# Mutating a nanobody against a Nocardia phage integrase SAM-like domain

The nanobody covers a helical surface of a phage integrase SAM-like domain-containing protein from Nocardia. Aromatic and small aliphatic side chains line this patch, with polar and acidic ones alongside. All structures here are predictions, and every verdict on binding is computed from their interfaces rather than measured.

Target sequence, possibly one domain of the protein: MAGLIDRVGIDEALKVVETEQEAEFGTVLLVEWLTKYVNSLTGVQDDGRRKYLAYIRNDIIPFFGERAPLDAVTQDTDAAWIVYLQQDKGNAPKTISDKHAILSAMLRAAVEQRPVPLLPYNPCAGMRLPRHDWA

Starting nanobody: QVQLQESGGGLVQAGGSLRLSCAASGITISGGILAWYRQTPGKQRERIAIITPSGGTEYVDSVKGRFTISRDDAKNTMYLQMNSLIPEDTAVYYCNLRVLVSGRLEEFWGRGTQVTVSS

Co-folded model of the target and the binder:
């Protein structure tokens, strides 16, 4: 039976397979995962859930983009997001820490998905955050 | 040496369009926050548009719907498409890059390009 290889050649078929495998981590939208994660939390009161959804809507998505894939969050873009919160949104260090902690937790949950993780590692892990005495 | 170089400014009649470019050299814009600022004499420099590493954008109200910021990381260049220009848009326009270099936040500015909108 003729398949992809018969139509495009072996080299090109291998490139297509590699592209699809790499995009597998990027095919889930960041906003979809974050929203699903927040809505699935069982130990959170309604006002805490509303706060986390507001972080997604007002702080995460404006920076990363509404159509950003999950893997758009990297160590570099996470660091740039922290700068954005501090310098462009004027957030205090405690507020930045709170927002970053929930993003990190949501991405850790993506790493921990089974049978197949949604991310290979948590890009937010170990990120250095601004302290109150920075100014 | 890191340089940001604006181009595309000039004189244009009201209602016209211009496209500004900001080409970076000596540093990649990938992973950085890019912005356009403008300044008229005697006023503070105003940030009018920002684009994040992932392509998220924000604009001040005075340019929303008329200006579009974009980036092409492969060409190491940022753009500002300015449509429906009015005389109040007359200013020097600066590009700005904020990016982590070796764990430190670095900020770079272009020299500016003049945009003059005649009535």
């Amino acid at each position: 039976m003729a398949g992809l290889i018969d139509r495009v050649g072996i080299d090109e078929a291998l490139k297509v397979v590699e592209t699809e495998q790499e995009a597998e981590f990027g095919t889930v939208l960041l906003v979809e995962w974050l929203t699903k994660y927040v809505n699935s939390l069982t130990g959170v009161q309604d006002d805490g859930r509303r706060k986390y959804l507001a972080y997604i809507r007002n702080d995460i998505i404006p920076f990363f983009g509404e159509r950003a894939p999950l893997d758009a969050v990297t160590q570099d873009t996470d660091a740039a997001w922290i700068v954005y919160l501090q310098q462009d949104k004027g957030n205090a260090p405690k507020t930045i820490s709170d927002k970053h902690a929930i993003l990190s937790a949501m991405l850790r949950a993506a790493v921990e998905q089974r049978p197949v993780p949604l991310l290979p590692y948590n890009p937010c892990a170990g990120m250095r955050l601004p302290r109150h005495d920075w100014a | 040496q890191v340089q940001l170089q604006e181009s595309g400014g000039g004189l244009v009649q009201a209602g016209g369009s211009l496209r500004l470019s900001c080409a970076a050299s000596g540093i990649t814009i990938s992973g950085g926050i890019l912005a356009w600022y403008r300044q008229t004499p005697g006023k503070q420099r105003e940030r009018i548009a920002i684009i994040t590493p992932s392509g998220g954008t924000e604009y001040v109200d005075s340019v929303k719907g008329r200006f579009t910021i974009s980036r092409d990381d492969a060409k190491n260049t940022m753009y500002l498409q300015m449509n429906s220009l009015i005389p109040e848009d007359t200013a020097v326009y600066y590009c700005n890059l904020r990016v982590l270099v070796s764990g430190r936040l670095e900020e770079f500015w272009g020299r500016g390009t003049q945009v003059t909108v005649s009535s």

Numbering runs sequentially along each chain and follows no antibody scheme. Mutations are always in the nanobody, and each variant is built on and compared with the best design so far.

## Variant 1: G56V

G56 in CDR2 only grazes the target's P62 and F63. Replacing it with valine is computed to be unfavorable, and no reliable binding pose emerges. Glycine allows tight spacing and unusual backbone angles, either of which a branched side chain might disturb.

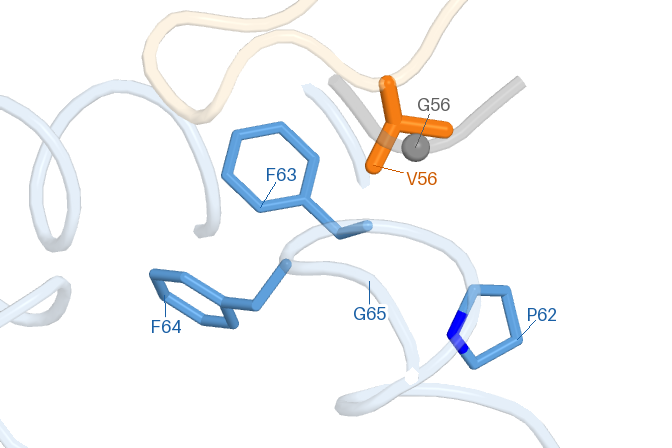
G56V near target P62, F63 and F64, with the old side chain gray, the new one orange and target residues blue. The close-ups each come from a single predicted structure, whose polar contacts are dashed; the text counts only contacts that most of the models share.

## Variant 2: R98Q

R98 in CDR3 hydrogen-bonds to the target's Q87 and forms a salt bridge with its D88. With glutamine here, predicted affinity is lower, and the nanobody's placement becomes uncertain. Glutamine can still donate hydrogen bonds, but it probably lacks the charge and reach this site needs.

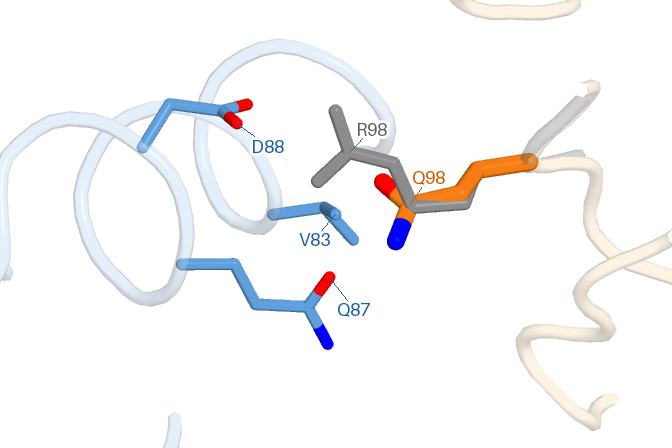
R98Q overlaid on the earlier pose, beside target Q87 and D88.

## Variant 3: R98N

Asparagine now replaces the same arginine, the partner of target Q87 and D88. This variant also comes out behind in the prediction, without a dependable pose. Both neutral amides fall short, which suggests that pairing with D88 matters, so R98 stays.

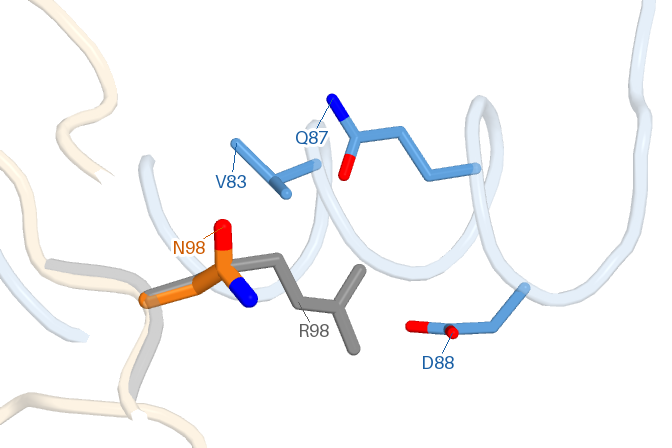
R98N superimposed on the earlier pose, near target Q87 and D88.

## Variant 4: I33L

I33 in CDR1 rests against the target's F63, V83 and Y84. The leucine variant is a poorer predicted binder and cannot be placed with confidence. Leucine matches isoleucine in size but branches farther from the backbone, so shape may be the difficulty.

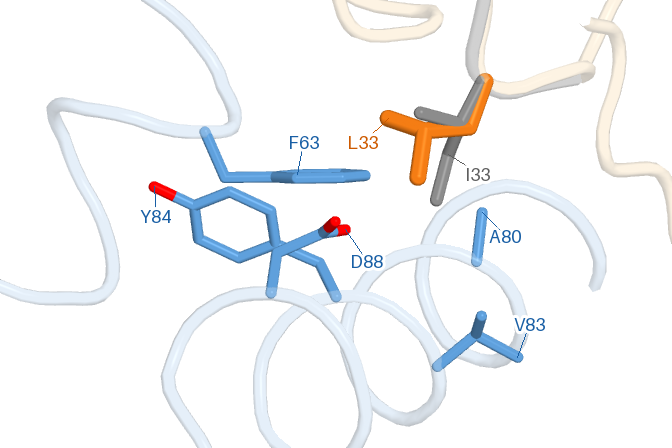
I33L overlaid on the earlier pose, among target F63, V83 and Y84.

## Variant 5: I33N

Asparagine puts a polar group where I33 meets target F63, V83 and Y84. Predicted affinity is much higher, and this becomes the best design so far.

N33 packs against the target's A80 and hydrogen-bonds to its backbone. The nanobody's R98 trades its hydrogen bond to Q87 for packing against V83 and Q87, while its L100 gains contact with V83. The benefit may come from both the new backbone bond and this resettling of CDR3.

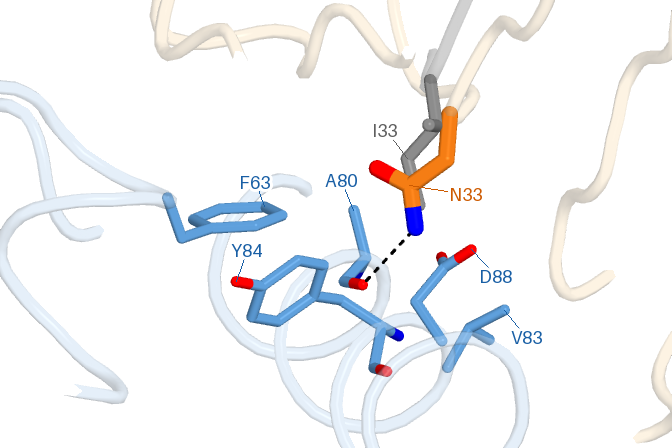
I33N with target F63, A80, V83 and Y84.

## Variant 6: G31S and E58L

G31 in CDR1 lightly brushes the target's D76 and A80. E58 in CDR2 lies against target P62 and Y84 and hydrogen-bonds to the tyrosine. Together, the mutations are expected to hurt badly, and no trustworthy pose remains. Leucine cannot make the bond to Y84, a plausible cause, although the serine's effect cannot be separated out.

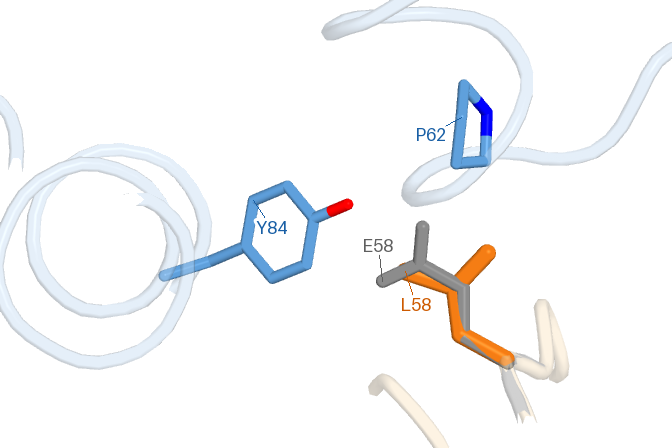
E58L laid onto the earlier pose, next to target P62 and Y84.

## Variant 7: S54V and L100V

S54 in CDR2 touches the target's F64, while L100 in CDR3 contacts its A79, V83 and W134. The double mutant comes out ahead in the prediction, and both valines are carried forward.

V54 reaches F63 and T77 as well as F64, whereas the shorter V100 retains only W134. A compact nonpolar side chain plausibly suits the two phenylalanines better than a hydroxyl does, but neither mutation is tested alone.

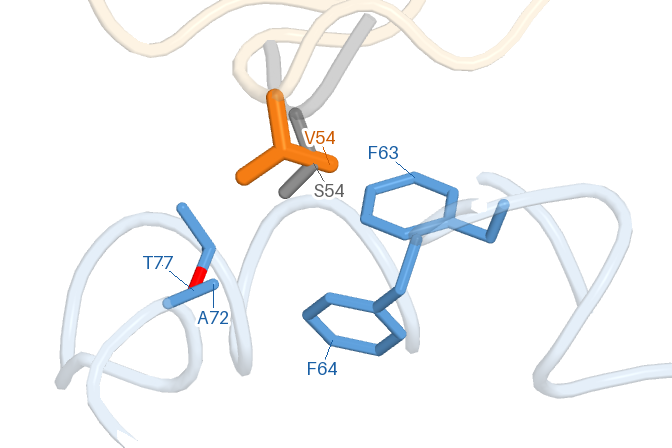
S54V beside target F63, F64 and T77.

## Variant 8: V54I and G103S

V54 nestles against target F63, F64 and T77, and G103 in CDR3 skims target W134. Enlarging both gives a far poorer predicted binder with no settled pose. Isoleucine may crowd its site, or serine may disturb a loop shape that depends on glycine.

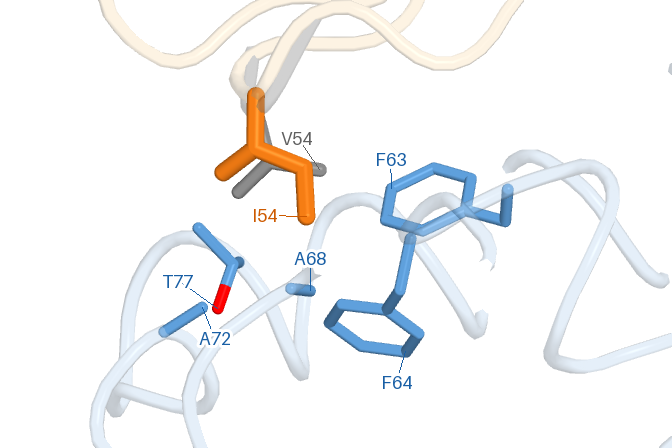
V54I with target F63, F64 and T77.

## Variant 9: N33V

N33 hydrogen-bonds to the backbone of target A80. Valine in its place is computed to be strongly unfavorable, and the pose becomes unreliable. Its side chain cannot form that bond and may be too short to compensate by packing as the original isoleucine did.

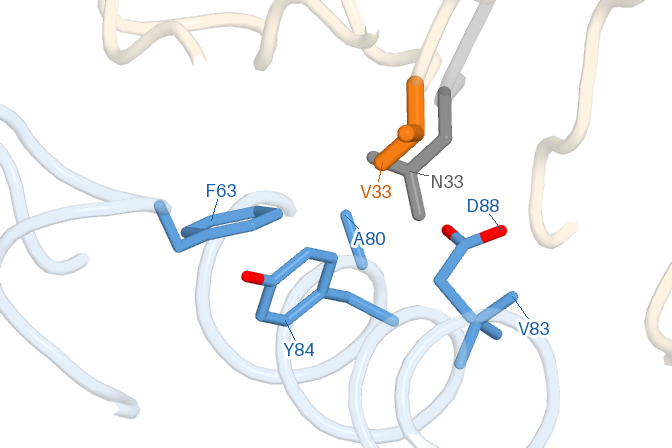
N33V among target F63, A80, V83 and Y84.

## Variant 10: N33V and R98Y

The same valine replaces N33, the partner of target A80. Tyrosine replaces R98, which lies along target V83 and Q87 and pairs with D88. Predicted affinity is far lower, again with no clear placement. Tyrosine offers no rescue, but N33V alone already causes a large drop, so the cost of removing the charge cannot be read here.

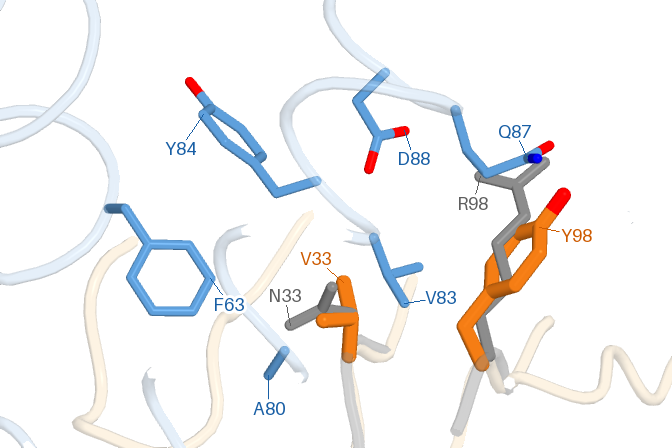
R98Y and N33V overlaid on the earlier pose, with target A80, V83, Q87 and D88.

## Variant 11: T52M

T52 in CDR2 packs against the target's F63 and hydrogen-bonds to its backbone. Methionine falls far behind in the prediction. It still touches F63, but the hydrogen bond is gone. This position probably calls for a short side chain whose hydroxyl can satisfy the target's backbone.

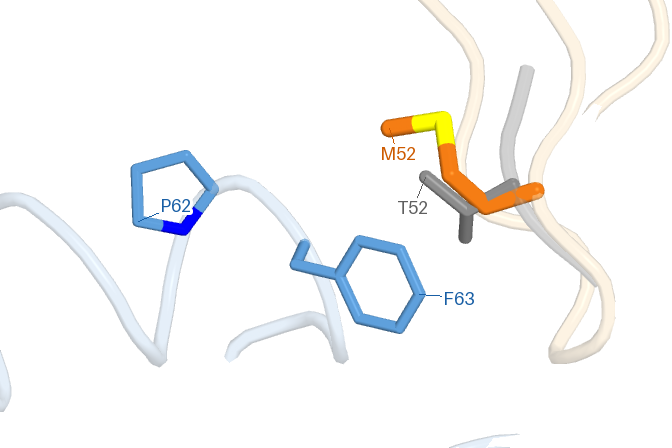
T52M next to target P62 and F63.

## Variant 12: N33I

This mutation gives up the bond from N33 to the backbone of target A80 and restores the starting isoleucine, now alongside V54 and V100. The reversal is expected to help, and it becomes the best design so far.

I33 packs against target F63, A80, V83 and Y84. The nanobody's R98 regains its hydrogen bond to Q87 while losing its packing on V83 and Q87, and its L105 also leaves Q87. Asparagine was preferred before the valines arrived, so the choice at position 33 appears to depend on the other loops, though the contacts do not show why.

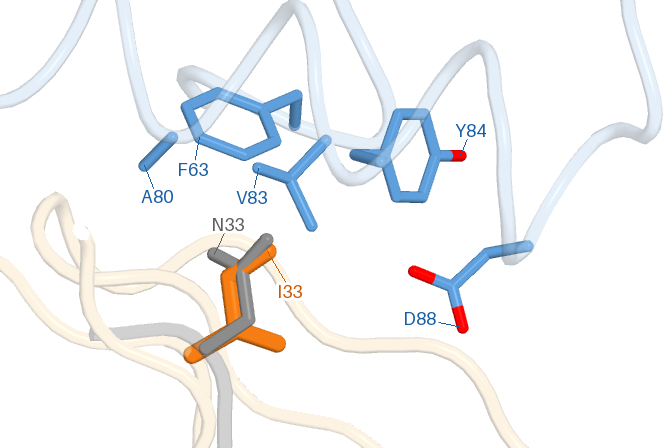
N33I with target F63, A80, V83 and Y84.

## Variant 13: V54K

Lysine replaces the valine that sits against target F63, F64 and T77. The result is a much poorer predicted binder whose position on the target is unresolved. A long, charged side chain is likely a bad match for this largely nonpolar spot.

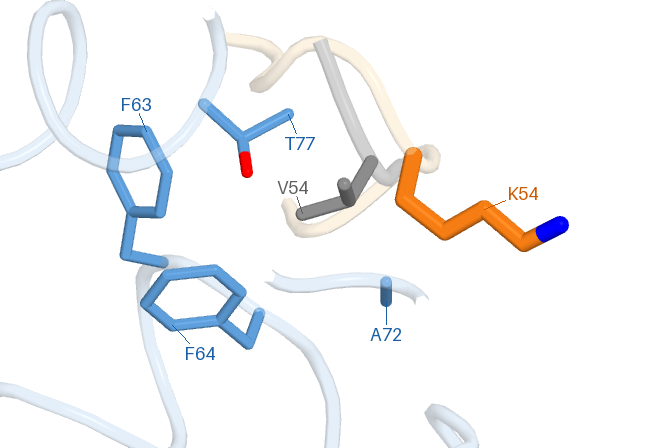
V54K superimposed on the earlier pose, near target F63, F64 and T77.

## Variant 14: G31M and V100L

G31 has only glancing contact with target D76 and A80, and V100 now rests on target A79. The pair of mutations is computed to be highly unfavorable.

M31 reaches D76, L100 adds V83, and the nanobody's R98 and L105 both pack against Q87. However, I33 loses A80, and R98 loses its hydrogen bond to Q87. The larger side chains may shift the loops out of their preferred fit, so added contact need not mean improvement. Neither mutation can be blamed individually.

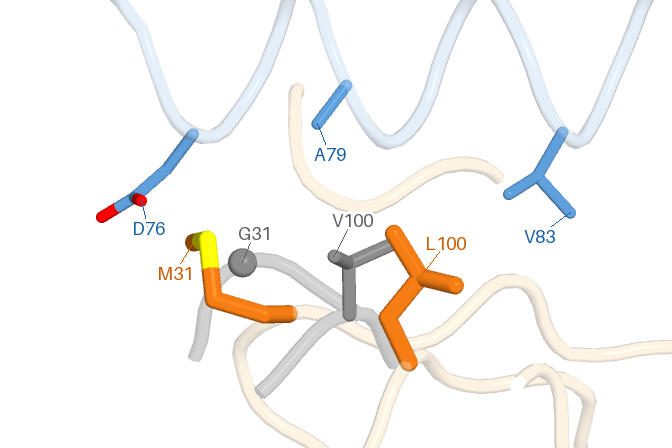
V100L and G31M with target D76, A79 and V83.

## Variant 15: I50L and V99I

I50 in CDR2 by now only brushes target Y84 and D88, and V99 in CDR3 has no persistent contact with the target. Predicted affinity is higher with these two conservative mutations, and both are kept. L50 just grazes D88, while I99 still makes no lasting contact. The contacts do not explain the gain, which might arise from packing within the nanobody.

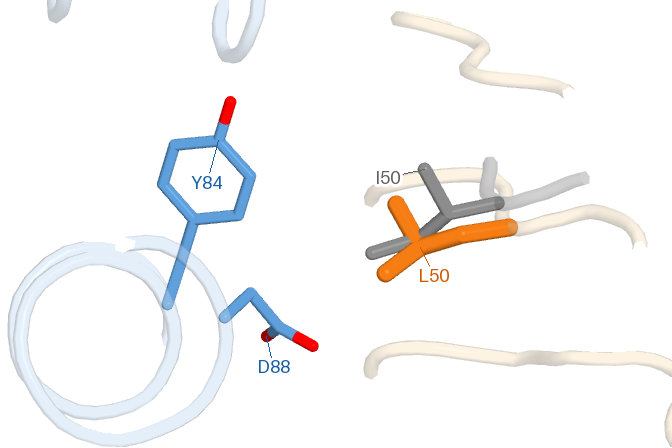
I50L near target Y84 and D88.

## Variant 16: G31V

Valine replaces G31, which borders target D76 and A80. Predicted affinity is essentially unchanged, so the glycine stays. V31 gains contact with D76, but the nanobody's P53 loses target T77, and the two effects may cancel. Position 31 seems to have room for a modest side chain.

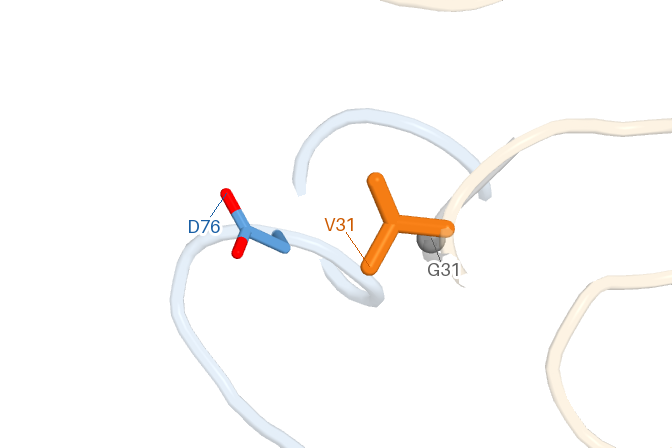
G31V beside target D76.

## Variant 17: T52S and V54L

T52 packs on target F63 and bonds to its backbone, while V54 touches F63, F64 and T77. This variant comes out far behind in the prediction.

S52 preserves both interactions with F63. L54 keeps F64 but exchanges F63 and T77 for A72. That shift points to the leucine, in line with the other variants carrying larger residues at 54, although losing threonine's methyl group could also contribute.

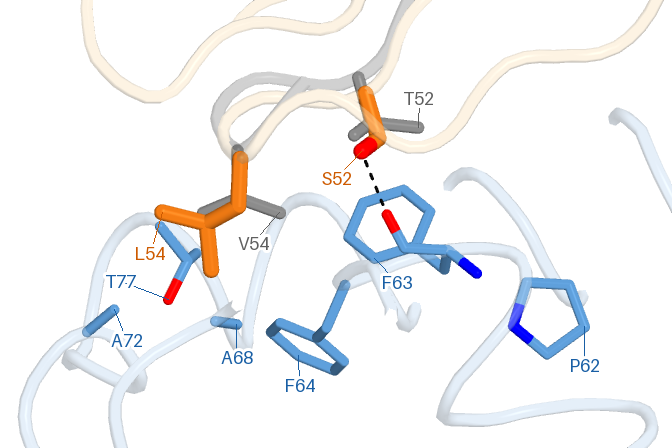
V54L and T52S with target F63, F64, A72 and T77.

## Variant 18: L50P and T57S

In CDR2, L50 makes faint contact with target D88, as T57 does with target P62. The two mutations are expected to hurt and are not kept. Neither new residue holds a contact with the target, and the nanobody's E58 loses both its hydrogen bond and its packing with Y84. Proline may distort the strand that positions E58, but the serine could share the blame.

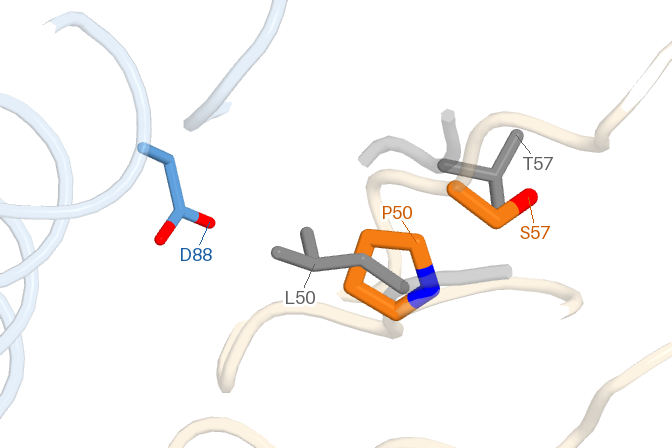
L50P and T57S with target D88.

## The resulting design

The best design overall is variant 15, which differs from the start by I50L, S54V, V99I and L100V. It is a far better predicted binder than the starting nanobody, and its interface is modelled with confidence.

Final nanobody: QVQLQESGGGLVQAGGSLRLSCAASGITISGGILAWYRQTPGKQRERIALITPVGGTEYVDSVKGRFTISRDDAKNTMYLQMNSLIPEDTAVYYCNLRIVVSGRLEEFWGRGTQVTVSS

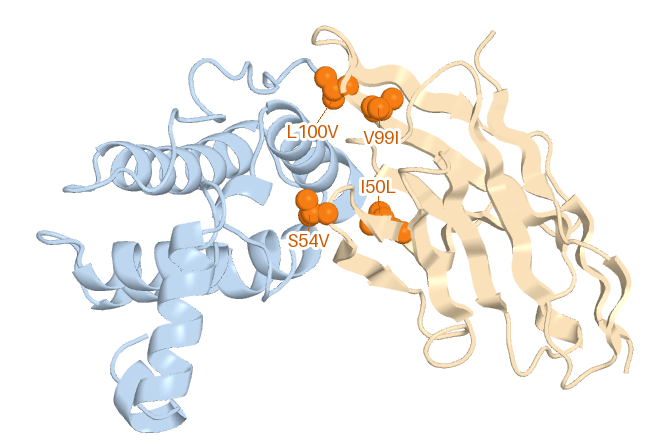
The whole final complex, with the target pale blue, the nanobody pale orange and side chains that differ from the start as orange spheres.

## What this target wants from a binder

The predictions favor closely fitted nonpolar side chains over the target's F63, F64, A80, V83 and Y84. In the final design, I33 sits at the center of this patch, P53 and V54 cover the side toward T77, and V100 and L105 meet A79 and V83, respectively. Position 33 can also use asparagine to bond to the target's backbone, depending on the other loops, but leucine and valine fare poorly there. Position 54 appears to suit something compact, since every variant with a larger residue falls well behind.

Around this core, the predictions favor keeping the polar partners: a small hydroxyl side chain at 52 for the backbone of target F63, glutamate at 58 for Y84, and arginine at 98 for Q87 and D88. The framework's R47 also pairs with D88.

They argue against neutralizing R98, putting bulk at 52 or bulk or charge at 54, replacing G56 with valine, and making changes that pull E58 away from Y84. Conservative mutations just off the interface can be computed to help, while extra contact alone is a poor guide to predicted affinity.